Designing a minibinder against dynein light chain roadblock

The target is dynein light chain roadblock, from Euteleostomi: IIQSHKGVIGTIVVNAEGIPIRTTLDNSTTVQYAGLLHQLSMKAKSTVRDIDPQNDLTFLRIRSKKHEIMVAPDKEYLLIVIQNPSE

The starting binder has 76 residues: MSRIERIAERIRRIMESGLSAAEAFRRLAPVLREVLELENGEPVSDEEFERYLARFEGASPEILAASIELMLEMLQ

Predicted structure:
């Protein structure tokens, strides 16, 4: 169902344990991204709750020199979209 | 065709219509709502949807479209 979109170079779905269950990328890239982004998201989530216990992380966007990465919690999953920064 | 297939086709048509980014984003919002309601198994209020949609503020329509498609993949 995943369609080609301008500038989107990959999409990944990660479960609660950090295991990728859907991907458009090769296996080694998928495993690397899933593990790192899961760990980062857990830390971001705890940071948001530590600052305000009545708050929750809803969206994490990481912009770097080469990529923009969206990480969005959805139920027990993480939706990950990797895009070239096209503006 | 199935409901999932109809939704995926709606996304494709929006993204291939040559619309501005703002117009594409606006047309994807009701698609996001439909998929969110399917995911939850019940209607969402306007307030709940506005809160959910706000997470995509500043995102490209391509990111929103890909996100909806990932949500569609996870239905069932």
């Amino acid at each position: 169902i995943i369609q080609s979109h301008k500038g989107v170079i990959g999409t990944i779905v990660v479960n609660a344990e950090g295991i990728p269950i859907r991907t458009t990328l090769d296996n080694s890239t998928t495993v690397q991204y899933a593990g790192l982004l899961h760990q980062l998201s857990m830390k971001a989530k705890s940071t948001v709750r530590d600052i305000d216990p009545q708050n929750d992380l809803t969206f994490l966007r990481i912009r770097s020199k080469k990529h923009e990465i969206m990480v969005a919690p959805d139920k027990e999953y993480l939706l990950i979209v990797i895009q070239n920064p096209s503006e | 065709m199935s409901r999932i297939e109809r939704i995926a086709e709606r996304i494709r048509r929006i993204m291939e219509s040559g619309l501005s980014a703002a117009e594409a984003f606006r047309r994807l919002a009701p698609v996001l709502r439909e998929v969110l309601e399917l995911e939850n198994g019940e209607p969402v209020s306007d307030e709940e949807f506005e809160r959910y949609l706000a997470r995509f503020e500043g995102a490209s329509p391509e990111i929103l479209a890909a996100s909806i498609e990932l949500m569609l993949e996870m239905l069932q």

All structures and binding effects described here are model predictions, not experimental findings.

What does p.Glu69Leu do in the binder's fourth helix? It is predicted to be severely damaging and is dropped. The glutamate lies against target Ile2, Gln3 and His5 and hydrogen-bonds to the latter two. The mutant cannot be placed reliably on the target, perhaps because a leucine side chain forms no such bonds.

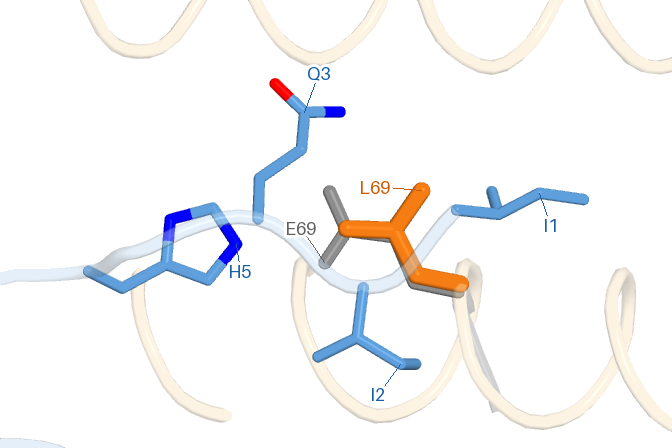
The p.Glu69Leu mutant is overlaid on the earlier pose, with the old side chain gray, the new one orange and target Ile1, Ile2, Gln3 and His5 blue. Only one of the repeated predictions is pictured each time, with dashes for its possible hydrogen bonds; the description keeps to bonds found in a majority of the models.

How does p.Glu69Asp fare at the same position? The modelled interface improves, and this mutant becomes the working design. Aspartate keeps the charge and the hydrogen bonds to target Gln3 and His5 but packs only against Gln3, so the contacts do not explain the gain.

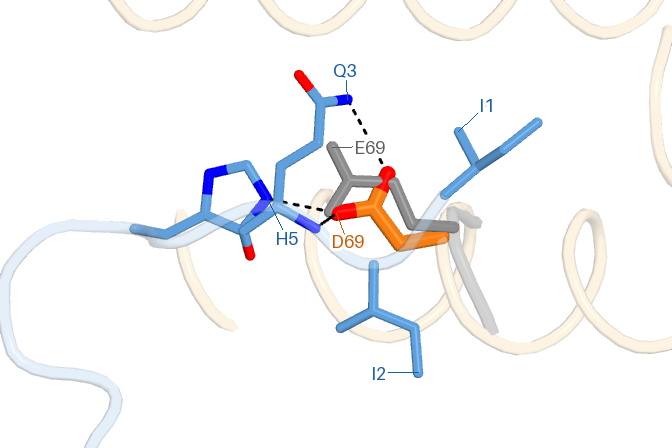
Binder p.Glu69Asp is shown with target Ile1, Ile2, Gln3 and His5.

What follows from p.Glu39Leu in the second helix? The mutant scores far below the working design and is discarded. Although binder Glu39 sits near the like-charged target Asp74, it also rests against target Lys75 and bonds to it through the backbone. Leucine yields no dependable pose, suggesting that this charged patch needs a polar neighbor.

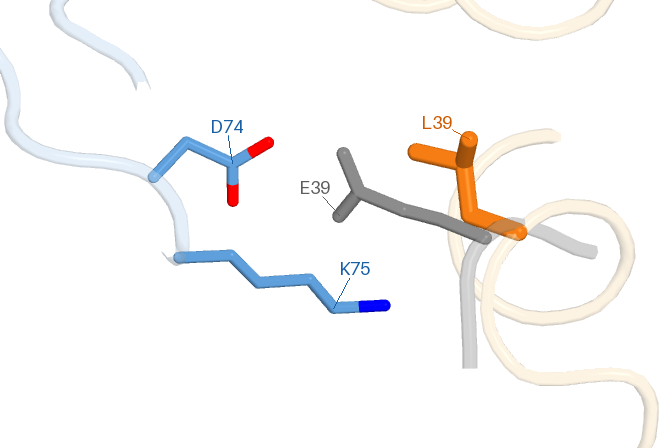
Binder p.Glu39Leu is shown with target Asp74 and Lys75.

Does p.Phe56Tyr in the third helix make a difference? It is predicted to be advantageous and is kept. Both rings lie against target Phe59, and no new contact accounts for the benefit of the hydroxyl.

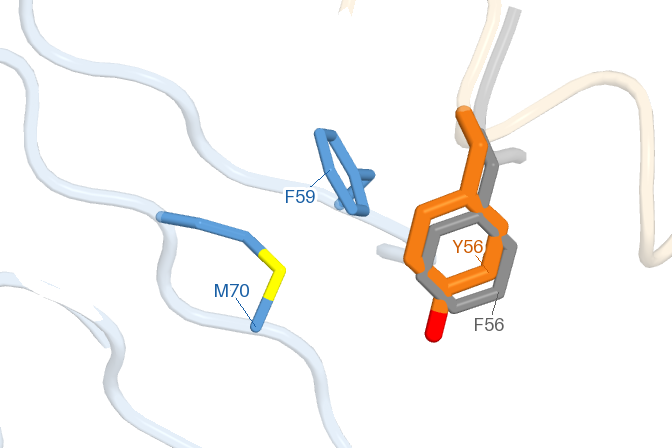
Binder p.Phe56Tyr appears beside target Phe59 and Met70.

What happens with p.Met71Arg in the fourth helix? The modelled interface deteriorates, so methionine stays. It only grazes target Asp74 and Leu79, whereas arginine forms a salt bridge with Asp74 but approaches the positive target Lys75. The binder shifts, gaining some contacts while losing hydrogen bonds from its Ala8 to target Gln3 and its Tyr52 to Asp74. These costs may outweigh the bridge.

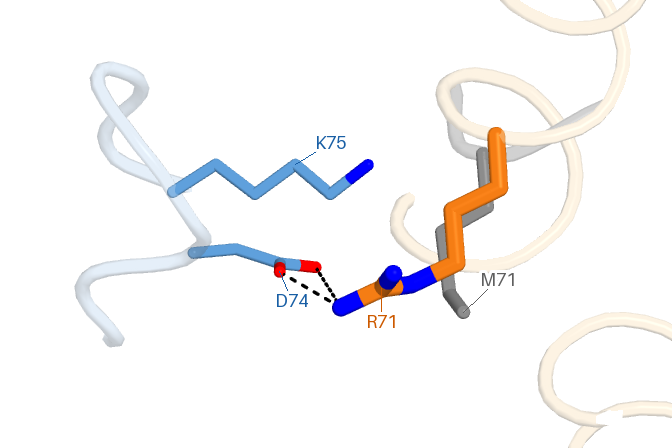
The old binder is overlaid on the p.Met71Arg pose, near target Asp74 and Lys75.

How does the same helix take p.Ser67Tyr? The mutant is expected to be a stronger binder and is carried forward. Serine touches only target Met70. Tyrosine reaches target Phe59, Met70, Ala72, Leu79 and Val81 and hydrogen-bonds to the backbones of Met70 and Leu79. Covering these hydrophobic strands seems worth the losses elsewhere, which include bonds to target Asp74 and Arg61.

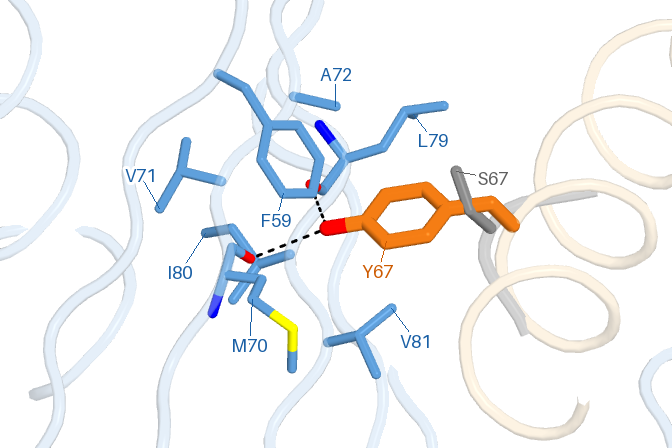
Binder p.Ser67Tyr is shown among target Phe59, Met70, Ala72, Leu79 and Val81.

What does p.Asp69Glu do in this background? It scores above the working design and is adopted. Both acids hydrogen-bond to target His5 and the Gln3 backbone, but the longer glutamate also leans on His5. Since the opposite swap helped earlier, the preferred length apparently depends on the rest of the binder.

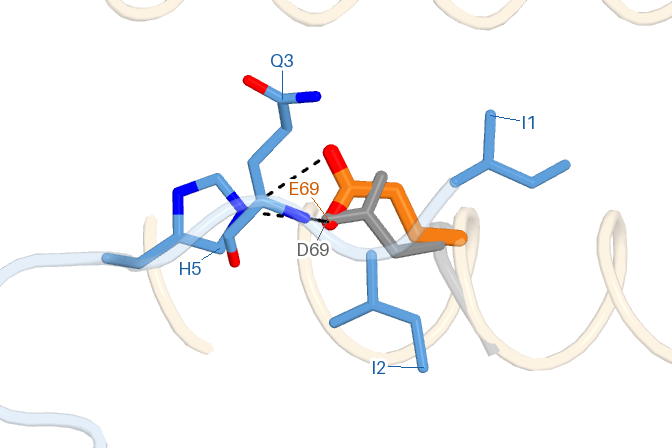
Binder p.Asp69Glu appears with target Ile1, Ile2, Gln3 and His5.

What comes of p.Ile63Leu, early in the fourth helix? The modelled interface deteriorates sharply, and isoleucine is retained. Leucine keeps the contacts with target Met70 and Gln83 and adds Val81, while binder Glu57 gains a backbone bond to target Arg61. Nothing in these contacts explains the drop.

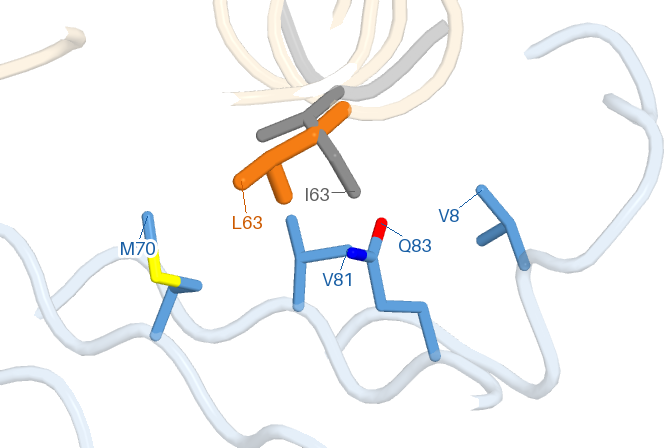
Binder p.Ile63Leu is shown with target Val8, Met70, Val81 and Gln83.

How does p.Tyr67Ala compare? This mutant is expected to be a much weaker binder and is set aside. Alanine merely brushes target Asp74 and Leu79, the tyrosine's broad packing and hydrogen bonds disappear, and the binder docks differently. That suggests binder Tyr67 anchors the pose.

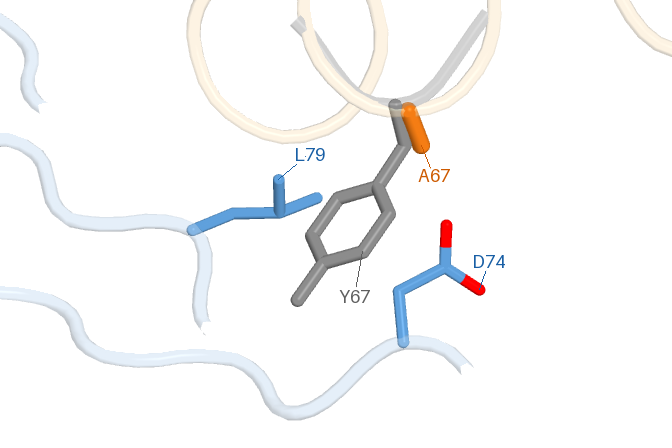
The old binder is overlaid on the p.Tyr67Ala pose, near target Asp74 and Leu79.

What does p.Met71Arg do now that binder Tyr67 and Glu69 are in place? It scores far below the working design and is again rejected. Arginine once more replaces a glancing contact with a salt bridge to target Asp74, close to target Lys75. Despite gains elsewhere, binder Glu39 loses its hold on Lys75, possibly because the added positive charge disturbs that lysine.

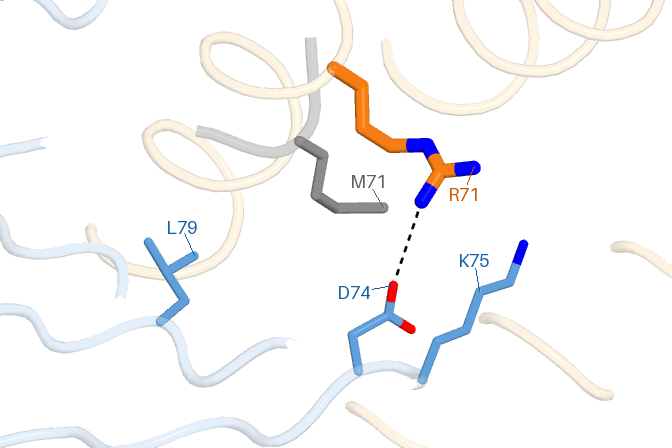
Binder p.Met71Arg appears with target Asp74, Lys75 and Leu79.

What is the effect of p.Arg55Ala in the third helix? It is predicted to be highly damaging, so arginine remains. Arginine hydrogen-bonds to the backbones of target Thr58 and Pro73 and lies along Thr58 and Phe59. Alanine keeps only the Phe59 contact, and binder Leu70 parts from target Ile2. The long, hydrogen-donating side chain probably secures this part of the interface.

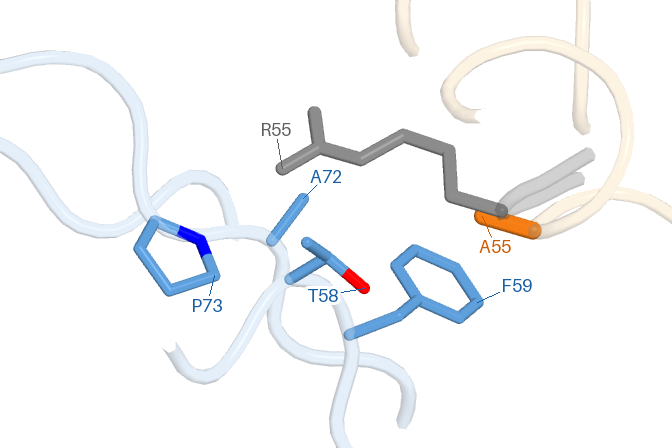
Binder p.Arg55Ala is shown with target Thr58, Phe59, Ala72 and Pro73.

How does the fourth-helix pair p.Ala66His/p.Glu69Leu fare? The modelled interface deteriorates greatly, and neither swap is kept. Binder position 66 trades target Val81 for Val8, while Leu69 finds no lasting partner in place of the glutamate's bonds. Binder Glu62 and Ala65 also lose contact with target His5. The result echoes the earlier leucine mutant, though the histidine's share cannot be separated.

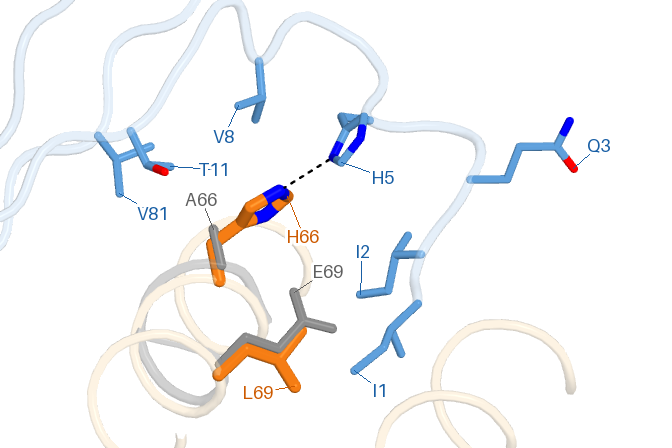
Binder p.Ala66His/p.Glu69Leu appears with target Gln3, His5, Val8 and Val81.

What about p.Glu69Trp? The mutant is expected to be a far weaker binder, and glutamate stays. Tryptophan rests on target Ile1 and Ile2 but gives up the hydrogen bonds to Gln3 and His5, and nearby binder residues lose packing. Hydrophobic bulk seems a poor substitute for an acid here.

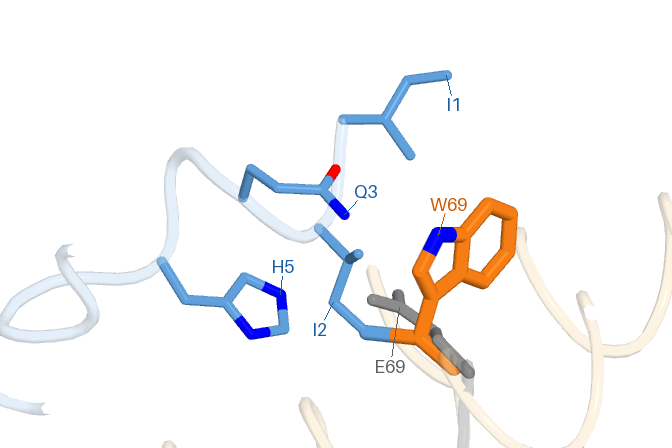
Binder p.Glu69Trp is shown with target Ile1, Ile2, Gln3 and His5.

What happens with p.Ile63Thr/p.Met74Leu, at opposite ends of the fourth helix? The modelled interface improves, and both swaps enter the working design. Threonine still touches target Met70 and now hydrogen-bonds to target Gln83, plausibly a better match for that amide. Leucine keeps target Val13 and Tyr77 but not Ile21. Binder Glu57 gains a backbone bond to target Arg61, while binder Ala66 leaves target Val81. Neither swap can be credited alone.

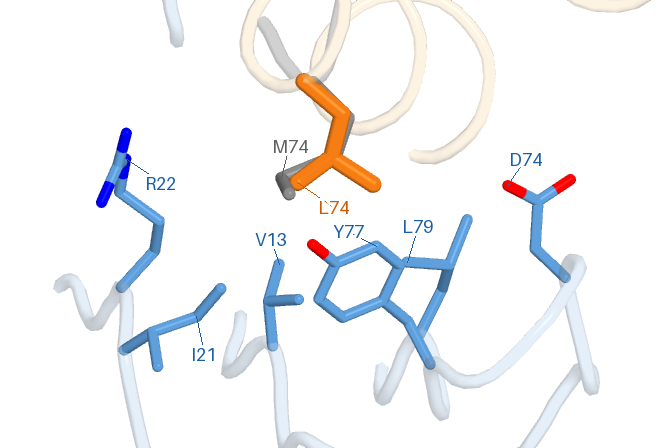
Binder p.Met74Leu appears with target Val13, Ile21, Arg22 and Tyr77.

Does p.Met71Leu change anything? It scores below the working design and is not retained. Leucine sits more firmly against target Asp74 and Leu79 than methionine does, but binder Leu74 loses target Val13. The closer fit may come at that neighbor's expense.

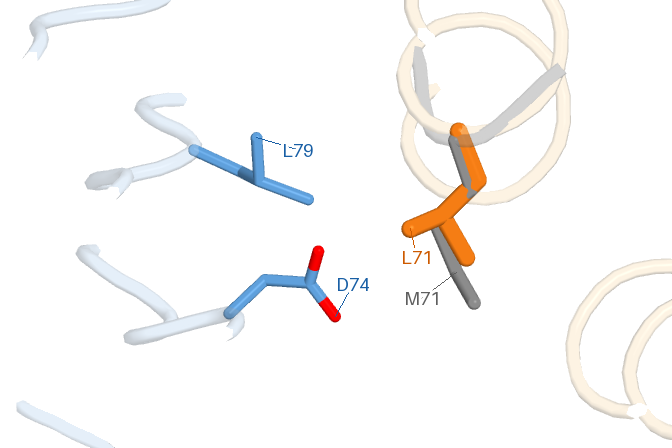
Binder p.Met71Leu is shown beside target Asp74 and Leu79.

Where does p.Thr63Ile/p.Met71Glu lead? The pair is predicted to be severely damaging and is dropped. No trustworthy pose emerges, so the new contacts are unknown. Isoleucine lacks threonine's hydroxyl for bonding to target Gln83, and glutamate could repel target Asp74. Earlier designs accommodate Ile63, which casts suspicion on binder Glu71 without isolating it.

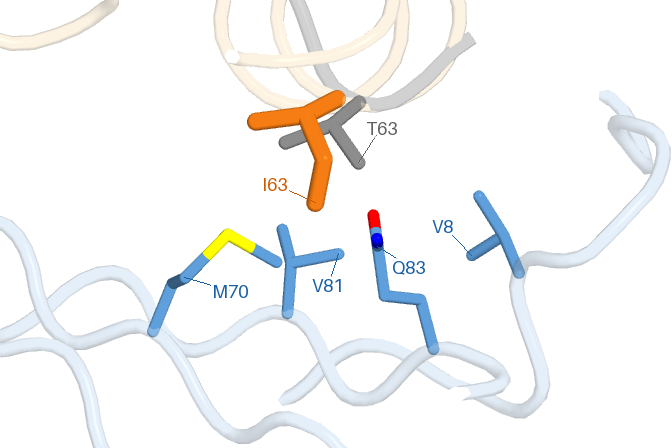
The mutant carrying p.Thr63Ile is overlaid on the earlier pose, with target Val8, Met70, Val81 and Gln83.

How does the fourth helix respond to p.Ala65Thr/p.Leu70Ala? The mutant is expected to be a weaker binder, leaving the working design unchanged. Binder position 65 touches target His5 either way. Binder Leu70 spans target Ile2, Thr11, Val13 and Leu79, whereas alanine reaches only Leu79, and binder Tyr67 loses its bond to that residue's backbone. Reduced hydrophobic packing is a likely cause, although the swaps are not tested separately.

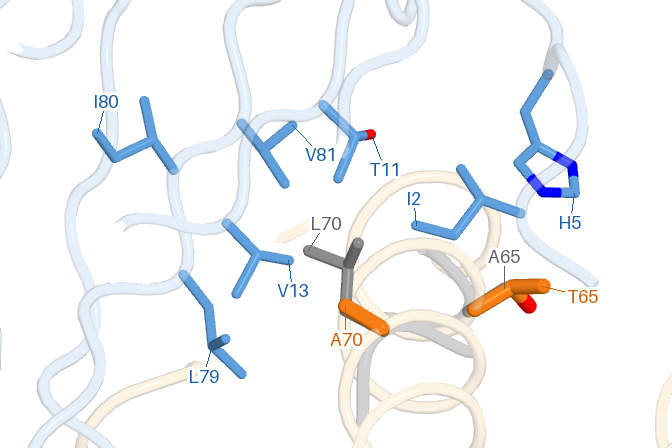
Binder p.Ala65Thr/p.Leu70Ala appears with target Ile2, His5, Thr11, Val13 and Leu79.

The best design overall carries p.Phe56Tyr/p.Ile63Thr/p.Ser67Tyr/p.Met74Leu, scores far above the start and has a confidently predicted interface: MSRIERIAERIRRIMESGLSAAEAFRRLAPVLREVLELENGEPVSDEEFERYLARYEGASPETLAAYIELMLELLQ

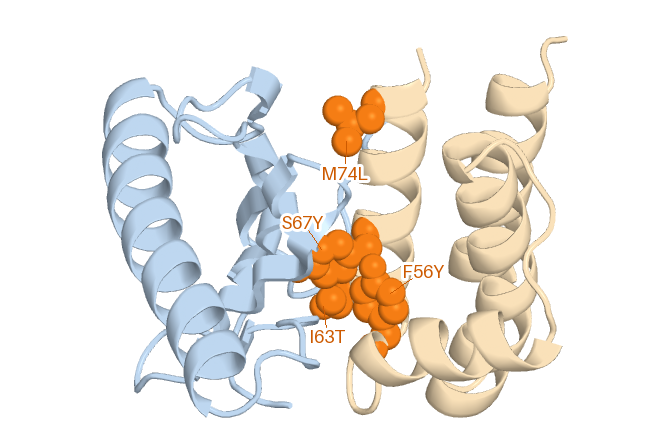
The whole final complex shows the target in pale blue and the binder in pale orange, with side chains that differ from the start as orange spheres.

The predictions favor a binder whose fourth helix covers the target's hydrophobic strands, with tyrosine at 67 supplying both packing and bonds to the target backbone, and leucine at 70 extending the cover. Position 69 needs an acid for target Gln3 and His5, preferably glutamate once Tyr67 is present. Binder Thr63 and Leu74 are favored as a pair. Outside that helix, the models prefer binder Arg55 reaching the target backbone, Tyr56 against target Phe59, and Glu39 beside target Lys75.

The predictions argue against hydrophobic replacements at binder positions 39 and 69, leucine at 63, and trimming 55, 67 or probably 70 to alanine. Position 71 is best left as methionine among the residues tried, since neither a salt bridge nor closer packing there improves the modelled interface.